# Design review: a minibinder against putative ParC

Target, putative ParC: MTTPTDKDLAQLLQPLQESLAGINRSLRTLADTRLLEIFGPELSDRKKWTEQLKHAHQEDDQALFDLRQAGEQGRHPGGYDQWVKDYGEEEAKKLAAPVVSALEHRKVTSAELAELEAAQPVLARLYREFIKLQGRSRSLE

Starting design, a 64-residue minibinder: SPIDKSRLIRAFRRRFPDDPRRQEIFRRFVEDFDFYDEEEVYVLIKALGLATPEEIDDFLFDLR

The predicted pose of the binder on its target:
């Protein structure tokens, strides 16, 4: 048998994996540097808008989390139609109320975020990439 | 911007054509609220018990 073992194949492939990792780090560094040039300076002219955008993202993320929780807590076992048959429509609507309330709140947070993003749409898109960068940094190393 | 309500209602009717009661329940809630992403639509359909998670995923895929 002349086929290499799994350890031998890993050793043969290691230089390629190291080269790909180096390329990936270089691409990340270029993207990170650009994002830091845009959003990093504490005293940039865009600081007030950036702080408002960060806060709006945090509020919208919280509202979405609350909606998911409300959806799990306010479910209609057997479905809305069956609940109406068993308990009446008024009781069925009470079970749906937490989801409806969470939807109304998400409307507010989504509208506030959209308004800020519409003011500077290119920077808003780049800020979303900046958030992804921060999440990747926490997970990778 | 919110998801087009007419598009939501038509897509749901196409997916569940033989269940007018289910269609009407969905329509009533969709007319009363704005939906800004698919997650909100998913949560509503699931909470109301109008479709299984797999059926909701298929519905949302067709909507895109």
């Amino acid at each position: 048998m002349t086929t290499p073992t799994d350890k031998d194949l890993a050793q043969l492939l290691q230089p390629l994996q190291e080269s790909l990792a180096g390329i990936n780090r270089s691409l990340r560094t270029l993207a990170d540097t650009r994002l830091l040039e845009i959003f990093g300076p504490e005293l940039s002219d865009r600081k007030k808008w950036t702080e408002q955008l960060k806060h709006a993202h945090q509020e919208d993320d919280q509202a979405l989390f609350d909606l998911r929780q409300a959806g799990e807590q306010g479910r209609h076992p057997g479905g809305y139609d069956q609940w109406v048959k068993d308990y009446g429509e008024e009781e069925a609507k009470k079970l749906a109320a937490p989801v409806v309330s969470a939807l109304e709140h998400r409307k507010v947070t989504s509208a506030e975020l959209a308004e800020l993003e519409a003011a500077q749409p290119v920077l808003a898109r780049l800020y979303r990439e900046f958030i992804k960068l921060q999440g990747r940094s926490r997970s990778l190393e | 911007s919110p998801i087009d309500k007419s598009r939501l209602i038509r897509a749901f009717r196409r997916r569940f054509p033989d269940d007018p009661r289910r269609q009407e329940i969905f329509r009533r809630f969709v007319e009363d609220f704005d939906f800004y992403d698919e997650e909100e639509v998913y949560v509503l359909i699931k909470a109301l018990g109008l479709a299984t998670p797999e059926e909701i995923d298929d519905f949302l895929f067709d909507l895109r």

The site on the target is mostly helical. Its hydrophobic side chains, including Leu67, Tyr80, Val99, Val100 and Leu103, are accompanied by basic Arg68, Arg106 and Lys107 and acidic Glu72, Asp81 and Glu89. The binder meets this surface with helix 2, helix 3 and the loop between them.

Nothing here has been assayed: all structures and effects on binding are model predictions. Each variant makes one substitution in the binder and is compared with the best design so far, initially the starting design.

## 1. p.Leu44Met

Following p.Leu44Met, predicted binding to the target is essentially unaltered. Leu44, in binder helix 3, only grazes target Val99 and Leu103, and the more flexible methionine grazes Leu103 alone. Nearby, binder Glu39 and Val43 settle against target Arg68, while binder Ala47 gains contact with target Val99 but loses its backbone hydrogen bond to His76. These shifts may offset one another, and leucine stays.

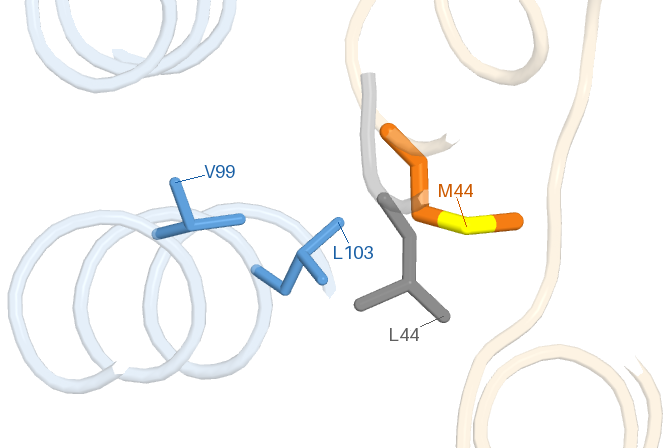
The p.Leu44Met substitution, with the old side chain in gray, the new one in orange, and target Val99 and Leu103 in blue. These views use one predicted model apiece and draw its polar contacts as dashes; a bond that most other predictions lack is treated as absent in the text.

## 2. p.Lys46Pro

The p.Lys46Pro variant is expected to bind less tightly than the best design so far. Lys46, in binder helix 3, forms a salt bridge with target Glu72 and lies against the similarly charged Arg75. The variant cannot be placed reliably on the target. Proline removes the charge and lacks the backbone hydrogen a helix needs, either of which could explain the loss. Lysine is kept.

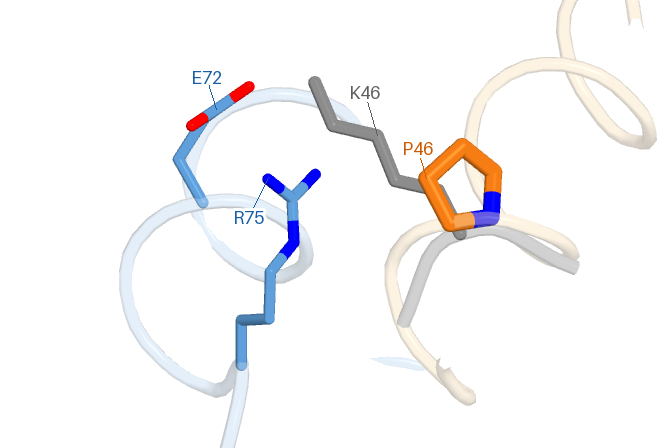
Binder p.Lys46Pro with target Glu72 and Arg75.

## 3. p.Glu40Lys

With p.Glu40Lys, the modelled complex seems more loosely bound. Glu40, in binder helix 3, rests against target Leu67, Leu103 and Arg106, pairing its carboxylate with the arginine. No dependable binding geometry emerges for the variant. Reversing the charge probably turns that attraction into repulsion, and the substitution is dropped.

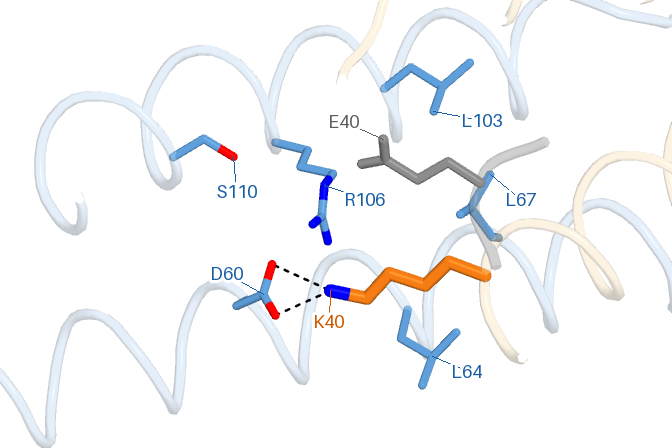
Binder p.Glu40Lys among target residues including Leu67, Leu103 and Arg106.

## 4. p.Glu40Trp

As long as p.Glu40Trp is included, the binder is predicted to underperform the best design so far. Tryptophan offers plenty of hydrophobic surface for target Leu67 and Leu103, but it cannot replace the salt bridge to Arg106. The variant's placement is uncertain, so lost charge and excess bulk both remain possible causes. Glutamate stays.

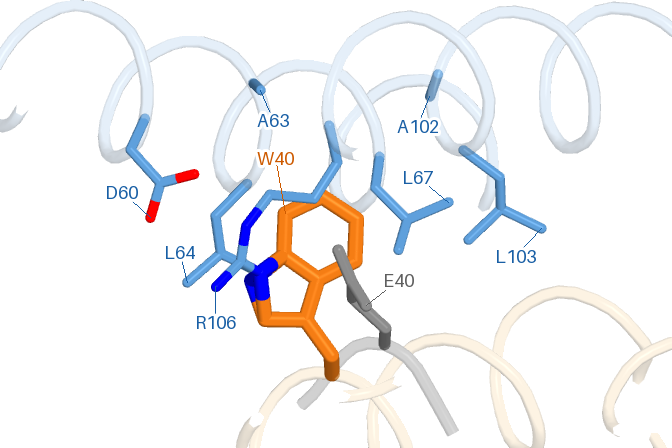
Binder p.Glu40Trp with nearby target residues including Leu64, Leu67, Leu103 and Arg106.

## 5. p.Ala47Gln

Following p.Ala47Gln, computed binding is reduced. Ala47, in binder helix 3, sits against target Gly71 and makes a backbone hydrogen bond with target His76. Such a close approach probably leaves little room for a longer side chain, although the variant yields no trustworthy arrangement in which to check this. Alanine is retained.

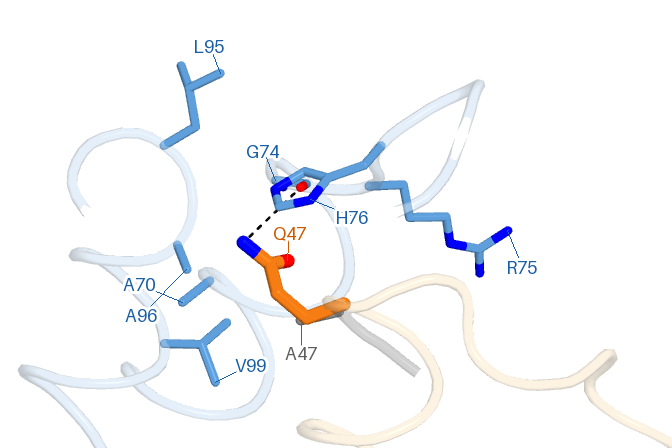
Binder p.Ala47Gln among target residues including Ala70, His76 and Val99.

## 6. p.Val43Gln

The p.Val43Gln variant is predicted to bind far more tightly than the best design so far. Val43, in binder helix 3, contacts target Leu67; glutamine keeps that contact and also reaches Arg68. Binder Leu44 and Ala47 now meet target Val99. Binder Lys46 meets target Gly71, and its charge is no longer close to that of Arg75. Lost are the contact of binder Tyr36 with target Lys107 and the hydrogen bond of binder Ala47 with target His76.

Glutamine is longer than valine, has a polar tip suited to a charged neighbor, and fits a helix better than a beta-branched residue does. These properties may help helix 3 seat more snugly. The substitution is carried forward.

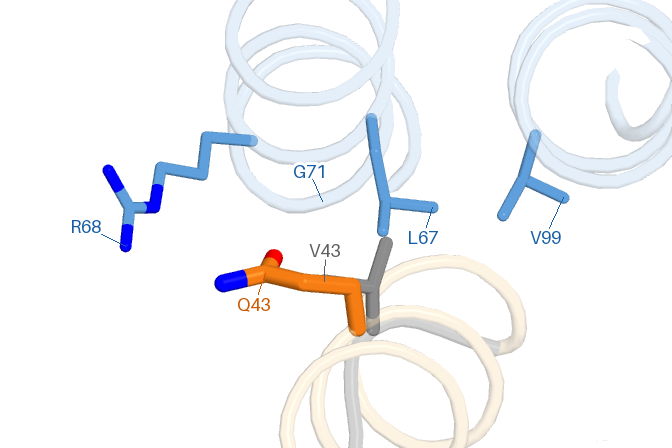
Binder p.Val43Gln with target Leu67, Arg68, Gly71 and Val99.

## 7. p.Phe33Leu

With p.Phe33Leu, the modelled complex seems more tightly bound. In the best design so far, Phe33 of the binder loop lies against target Val100, Leu103 and Glu104. Leucine keeps only Leu103, but binder Asp34 and Tyr36 now press against target Lys107, and Tyr36 also meets target Ser110. The smaller side chain may let the rest of the loop settle, making up for its own lost contacts. Leu33 is carried forward alongside Gln43.

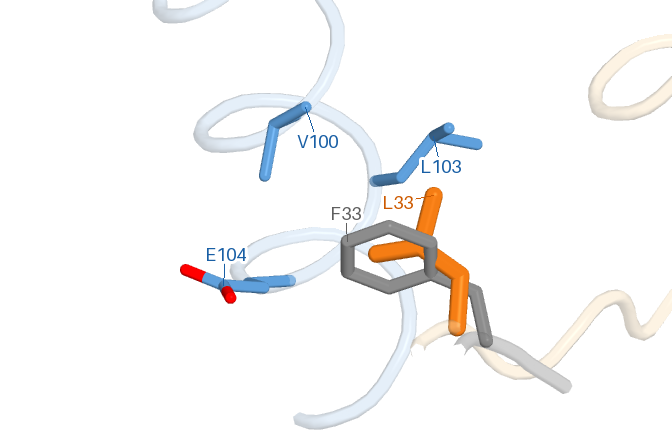
Binder p.Phe33Leu with target Val100, Leu103 and Glu104.

## 8. p.Asp34Tyr

With p.Asp34Tyr included, the binder is expected to track the best design so far closely. Asp34, in the binder loop, both touches target Lys107 and forms a salt bridge with it. Tyrosine preserves the contact without the charge. Its ring may compensate by lying along the lysine, or the salt bridge may contribute little. Aspartate stays.

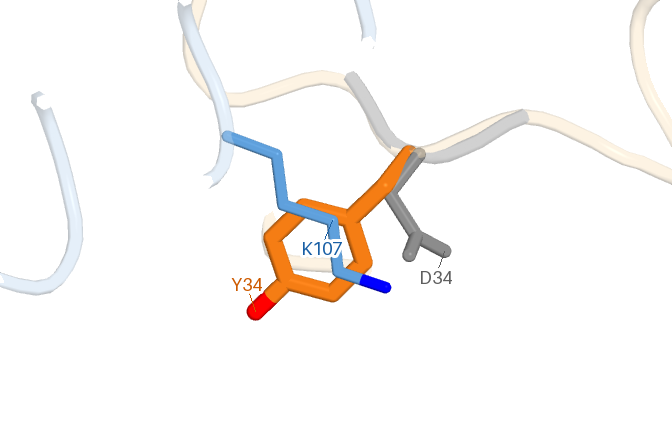
Binder p.Asp34Tyr beside target Lys107.

## 9. p.Tyr36Leu

Following p.Tyr36Leu, predicted binding is about the same. Tyr36, also in the binder loop, leans on target Lys107 and Ser110. Leucine instead meets target Arg106, against which binder Glu40 no longer packs, though their salt bridge persists. This looks like an even exchange of contacts, and tyrosine is kept.

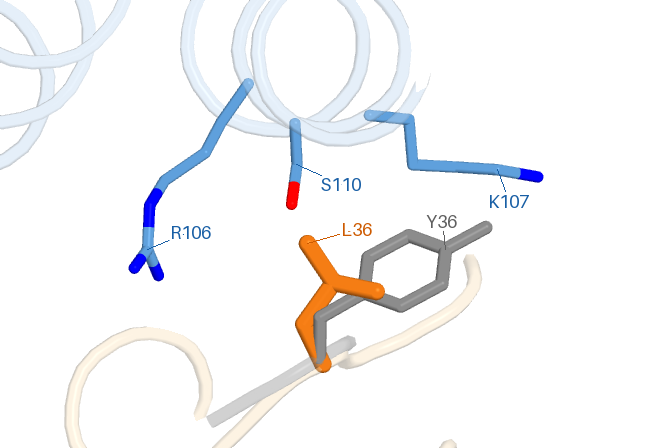
Binder p.Tyr36Leu with target Arg106, Lys107 and Ser110.

## 10. p.Phe61Glu

The p.Phe61Glu variant is expected to bind about as well as the best design so far. Position 61 lies in binder helix 4, where neither side chain makes lasting contact with the target. Binder Tyr36 and Glu40 lose their packing against target Ser110 and Arg106, respectively, at no evident cost. Lying outside the interface probably explains why so large a chemical change matters so little. Phenylalanine remains.

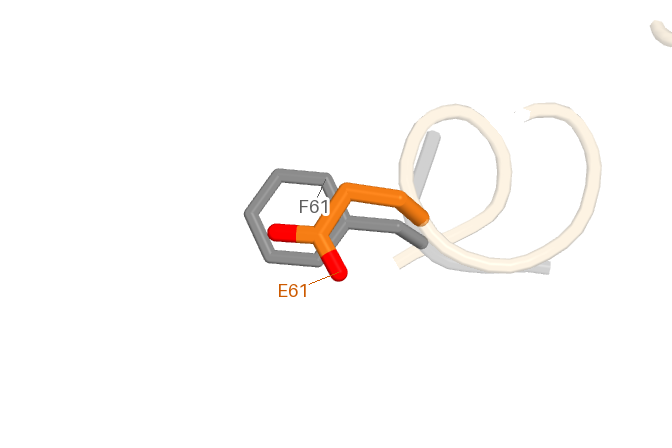
Binder p.Phe61Glu, with no target residue near enough to draw.

## 11. p.Ala47Ile

With p.Ala47Ile, the computed complex seems much more loosely bound. Alanine and isoleucine both contact target Val99, but the rest of helix 3 changes. Binder Gln43, Leu44 and Lys46 lose their respective contacts with target Arg68, Val99 and Gly71, while binder Glu39 gains packing against target Leu64 and Arg68. The branched side chain may wedge this part of the helix away. Together with the glutamine result, this suggests a limit on size regardless of polarity. Alanine stays.

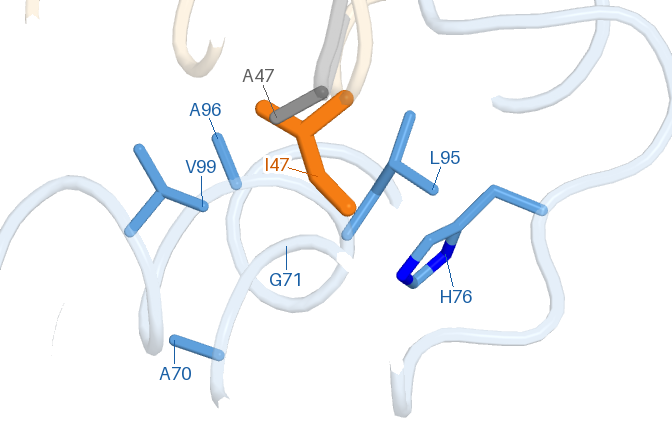
Binder p.Ala47Ile among target residues including Ala70, Gly71, His76 and Val99.

## 12. p.Leu44Tyr

As long as p.Leu44Tyr is present, the binder is predicted to fall short of the best design so far. Binder Leu44 now sits firmly against target Val99 and Leu103, whereas tyrosine only brushes them. In the binder loop, Leu33 shifts from target Leu103 to Val100, and Asp34 and Tyr36 lose packing against target Lys107 and Ser110, respectively. New contacts from binder Glu39 to target Leu64 and from binder Leu48 to target Ala96 do not appear to compensate.

Since methionine is tolerated in the starting design, the difficulty may be tyrosine's rigid ring or polar hydroxyl. Leucine is retained.

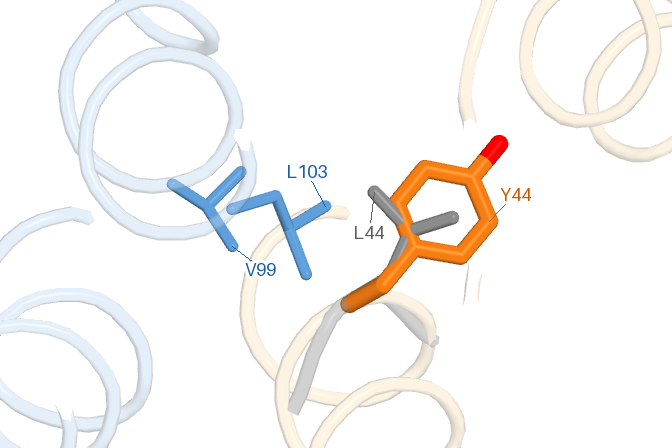
Binder p.Leu44Tyr with target Val99 and Leu103.

## 13. p.Glu39Asn

Following p.Glu39Asn, modelled binding is reduced. Glu39, in binder helix 3, forms a salt bridge with target Arg68. Asparagine is shorter and neutral, and makes only a glancing contact with target Leu67. Losing the charge pair is the likeliest cause, and glutamate stays.

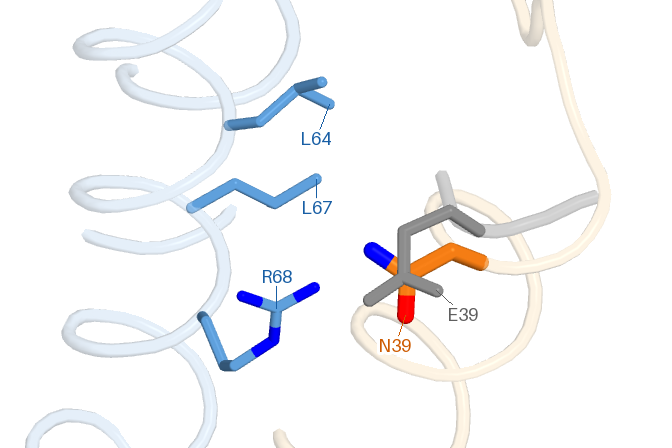
Binder p.Glu39Asn with target Leu64, Leu67 and Arg68.

## 14. p.Glu40Asp

The p.Glu40Asp variant is predicted to bind about as well as the best design so far. The shorter aspartate gives up packing against target Leu67 and Arg106, but still touches Leu103 and keeps the salt bridge to Arg106. Set beside the lysine and tryptophan variants, this suggests that negative charge matters more here than glutamate's full reach. With no clear gain, glutamate is kept.

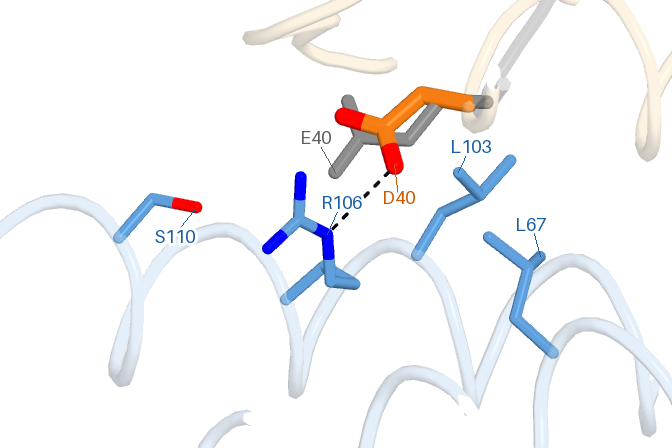
Binder p.Glu40Asp with target Leu67, Leu103, Arg106 and Ser110.

## 15. p.Phe35Leu

With p.Phe35Leu, the predicted complex seems far more loosely bound. Phe35, in the binder loop, only skims target Leu103 in the best design so far, and the variant has no reliable position on the target. The contacts do not explain so large a loss. The ring may support the loop's shape from within the binder, and it is retained.

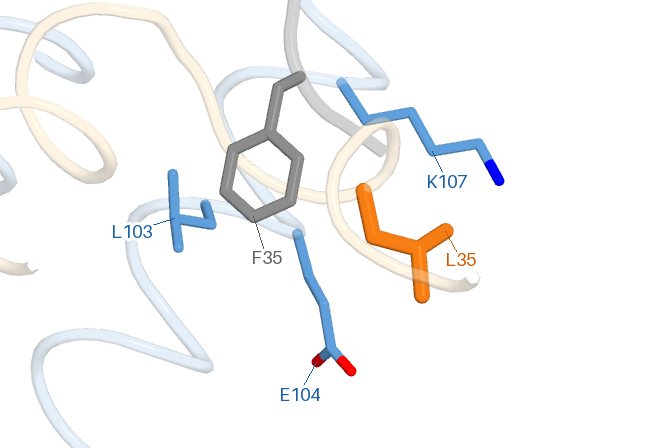
The p.Phe35Leu variant overlaid on the earlier design's pose, with target Leu103, Glu104 and Lys107.

## 16. p.Arg28Gln

With p.Arg28Gln included, the binder is expected to stay level with the best design so far. Arg28, in binder helix 2, forms a salt bridge with target Glu89, which the neutral glutamine scarcely reaches. That pair apparently adds little, perhaps because water competes for both charges. Arginine stays.

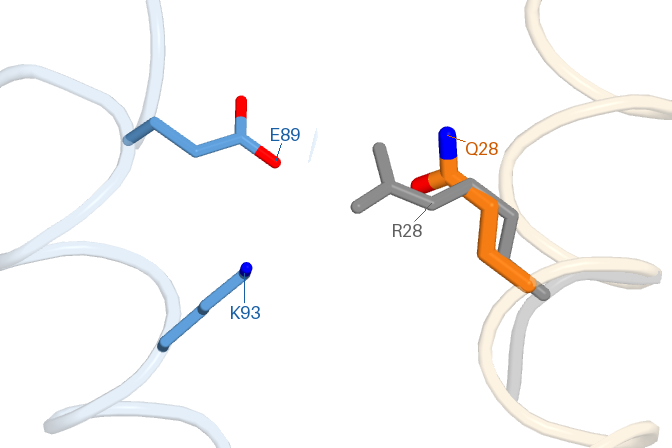
Binder p.Arg28Gln with target Glu89 and Lys93.

## The final design

The best design overall carries p.Val43Gln and p.Phe33Leu. Its predicted binding is far better than that of the starting design, and its interface is modelled with confidence.

Final sequence: SPIDKSRLIRAFRRRFPDDPRRQEIFRRFVEDLDFYDEEEVYQLIKALGLATPEEIDDFLFDLR

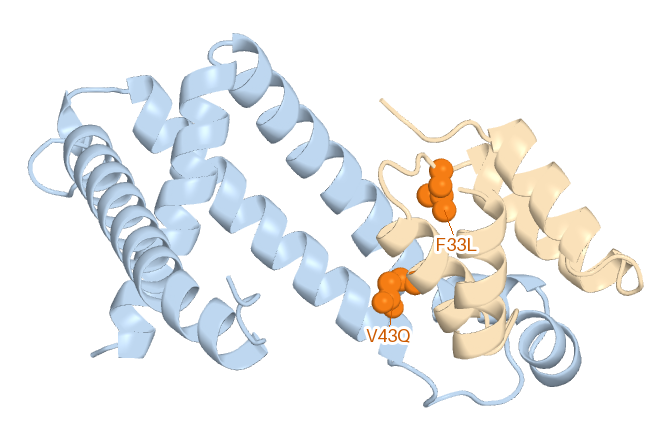
The whole final complex, with the target in pale blue, the binder in pale orange, and the side chains from p.Phe33Leu and p.Val43Gln as orange spheres.

## What this target wants from a binder

The predictions favor a closely seated helix 3. On the binder, that means glutamine at 43 reaching target Leu67 and Arg68, a nonaromatic hydrophobic residue such as leucine at 44 against target Val99 and Leu103, and a small alanine at 47. They also favor glutamate at 39 facing target Arg68 and either acidic residue at 40 facing target Arg106. Lysine at 46 pairs with target Glu72, though the proline variant cannot separate the value of its charge from that of an intact helix.

In the binder loop, the predictions prefer leucine at 33 but phenylalanine at 35, so the same chemical swap can have opposite effects at nearby positions. Binder positions 28, 34, 36 and 61 each tolerate the one alternative tried. Binder Arg21, Ile25, Phe29 and Leu48 cover the patch around target Tyr80 and Asp81, but their individual importance is untested.

The changes to avoid, on these predictions, are added bulk at 47, tyrosine at 44, proline at 46, loss of the acid at 39 or 40, and trading the aromatic ring at 35 for leucine.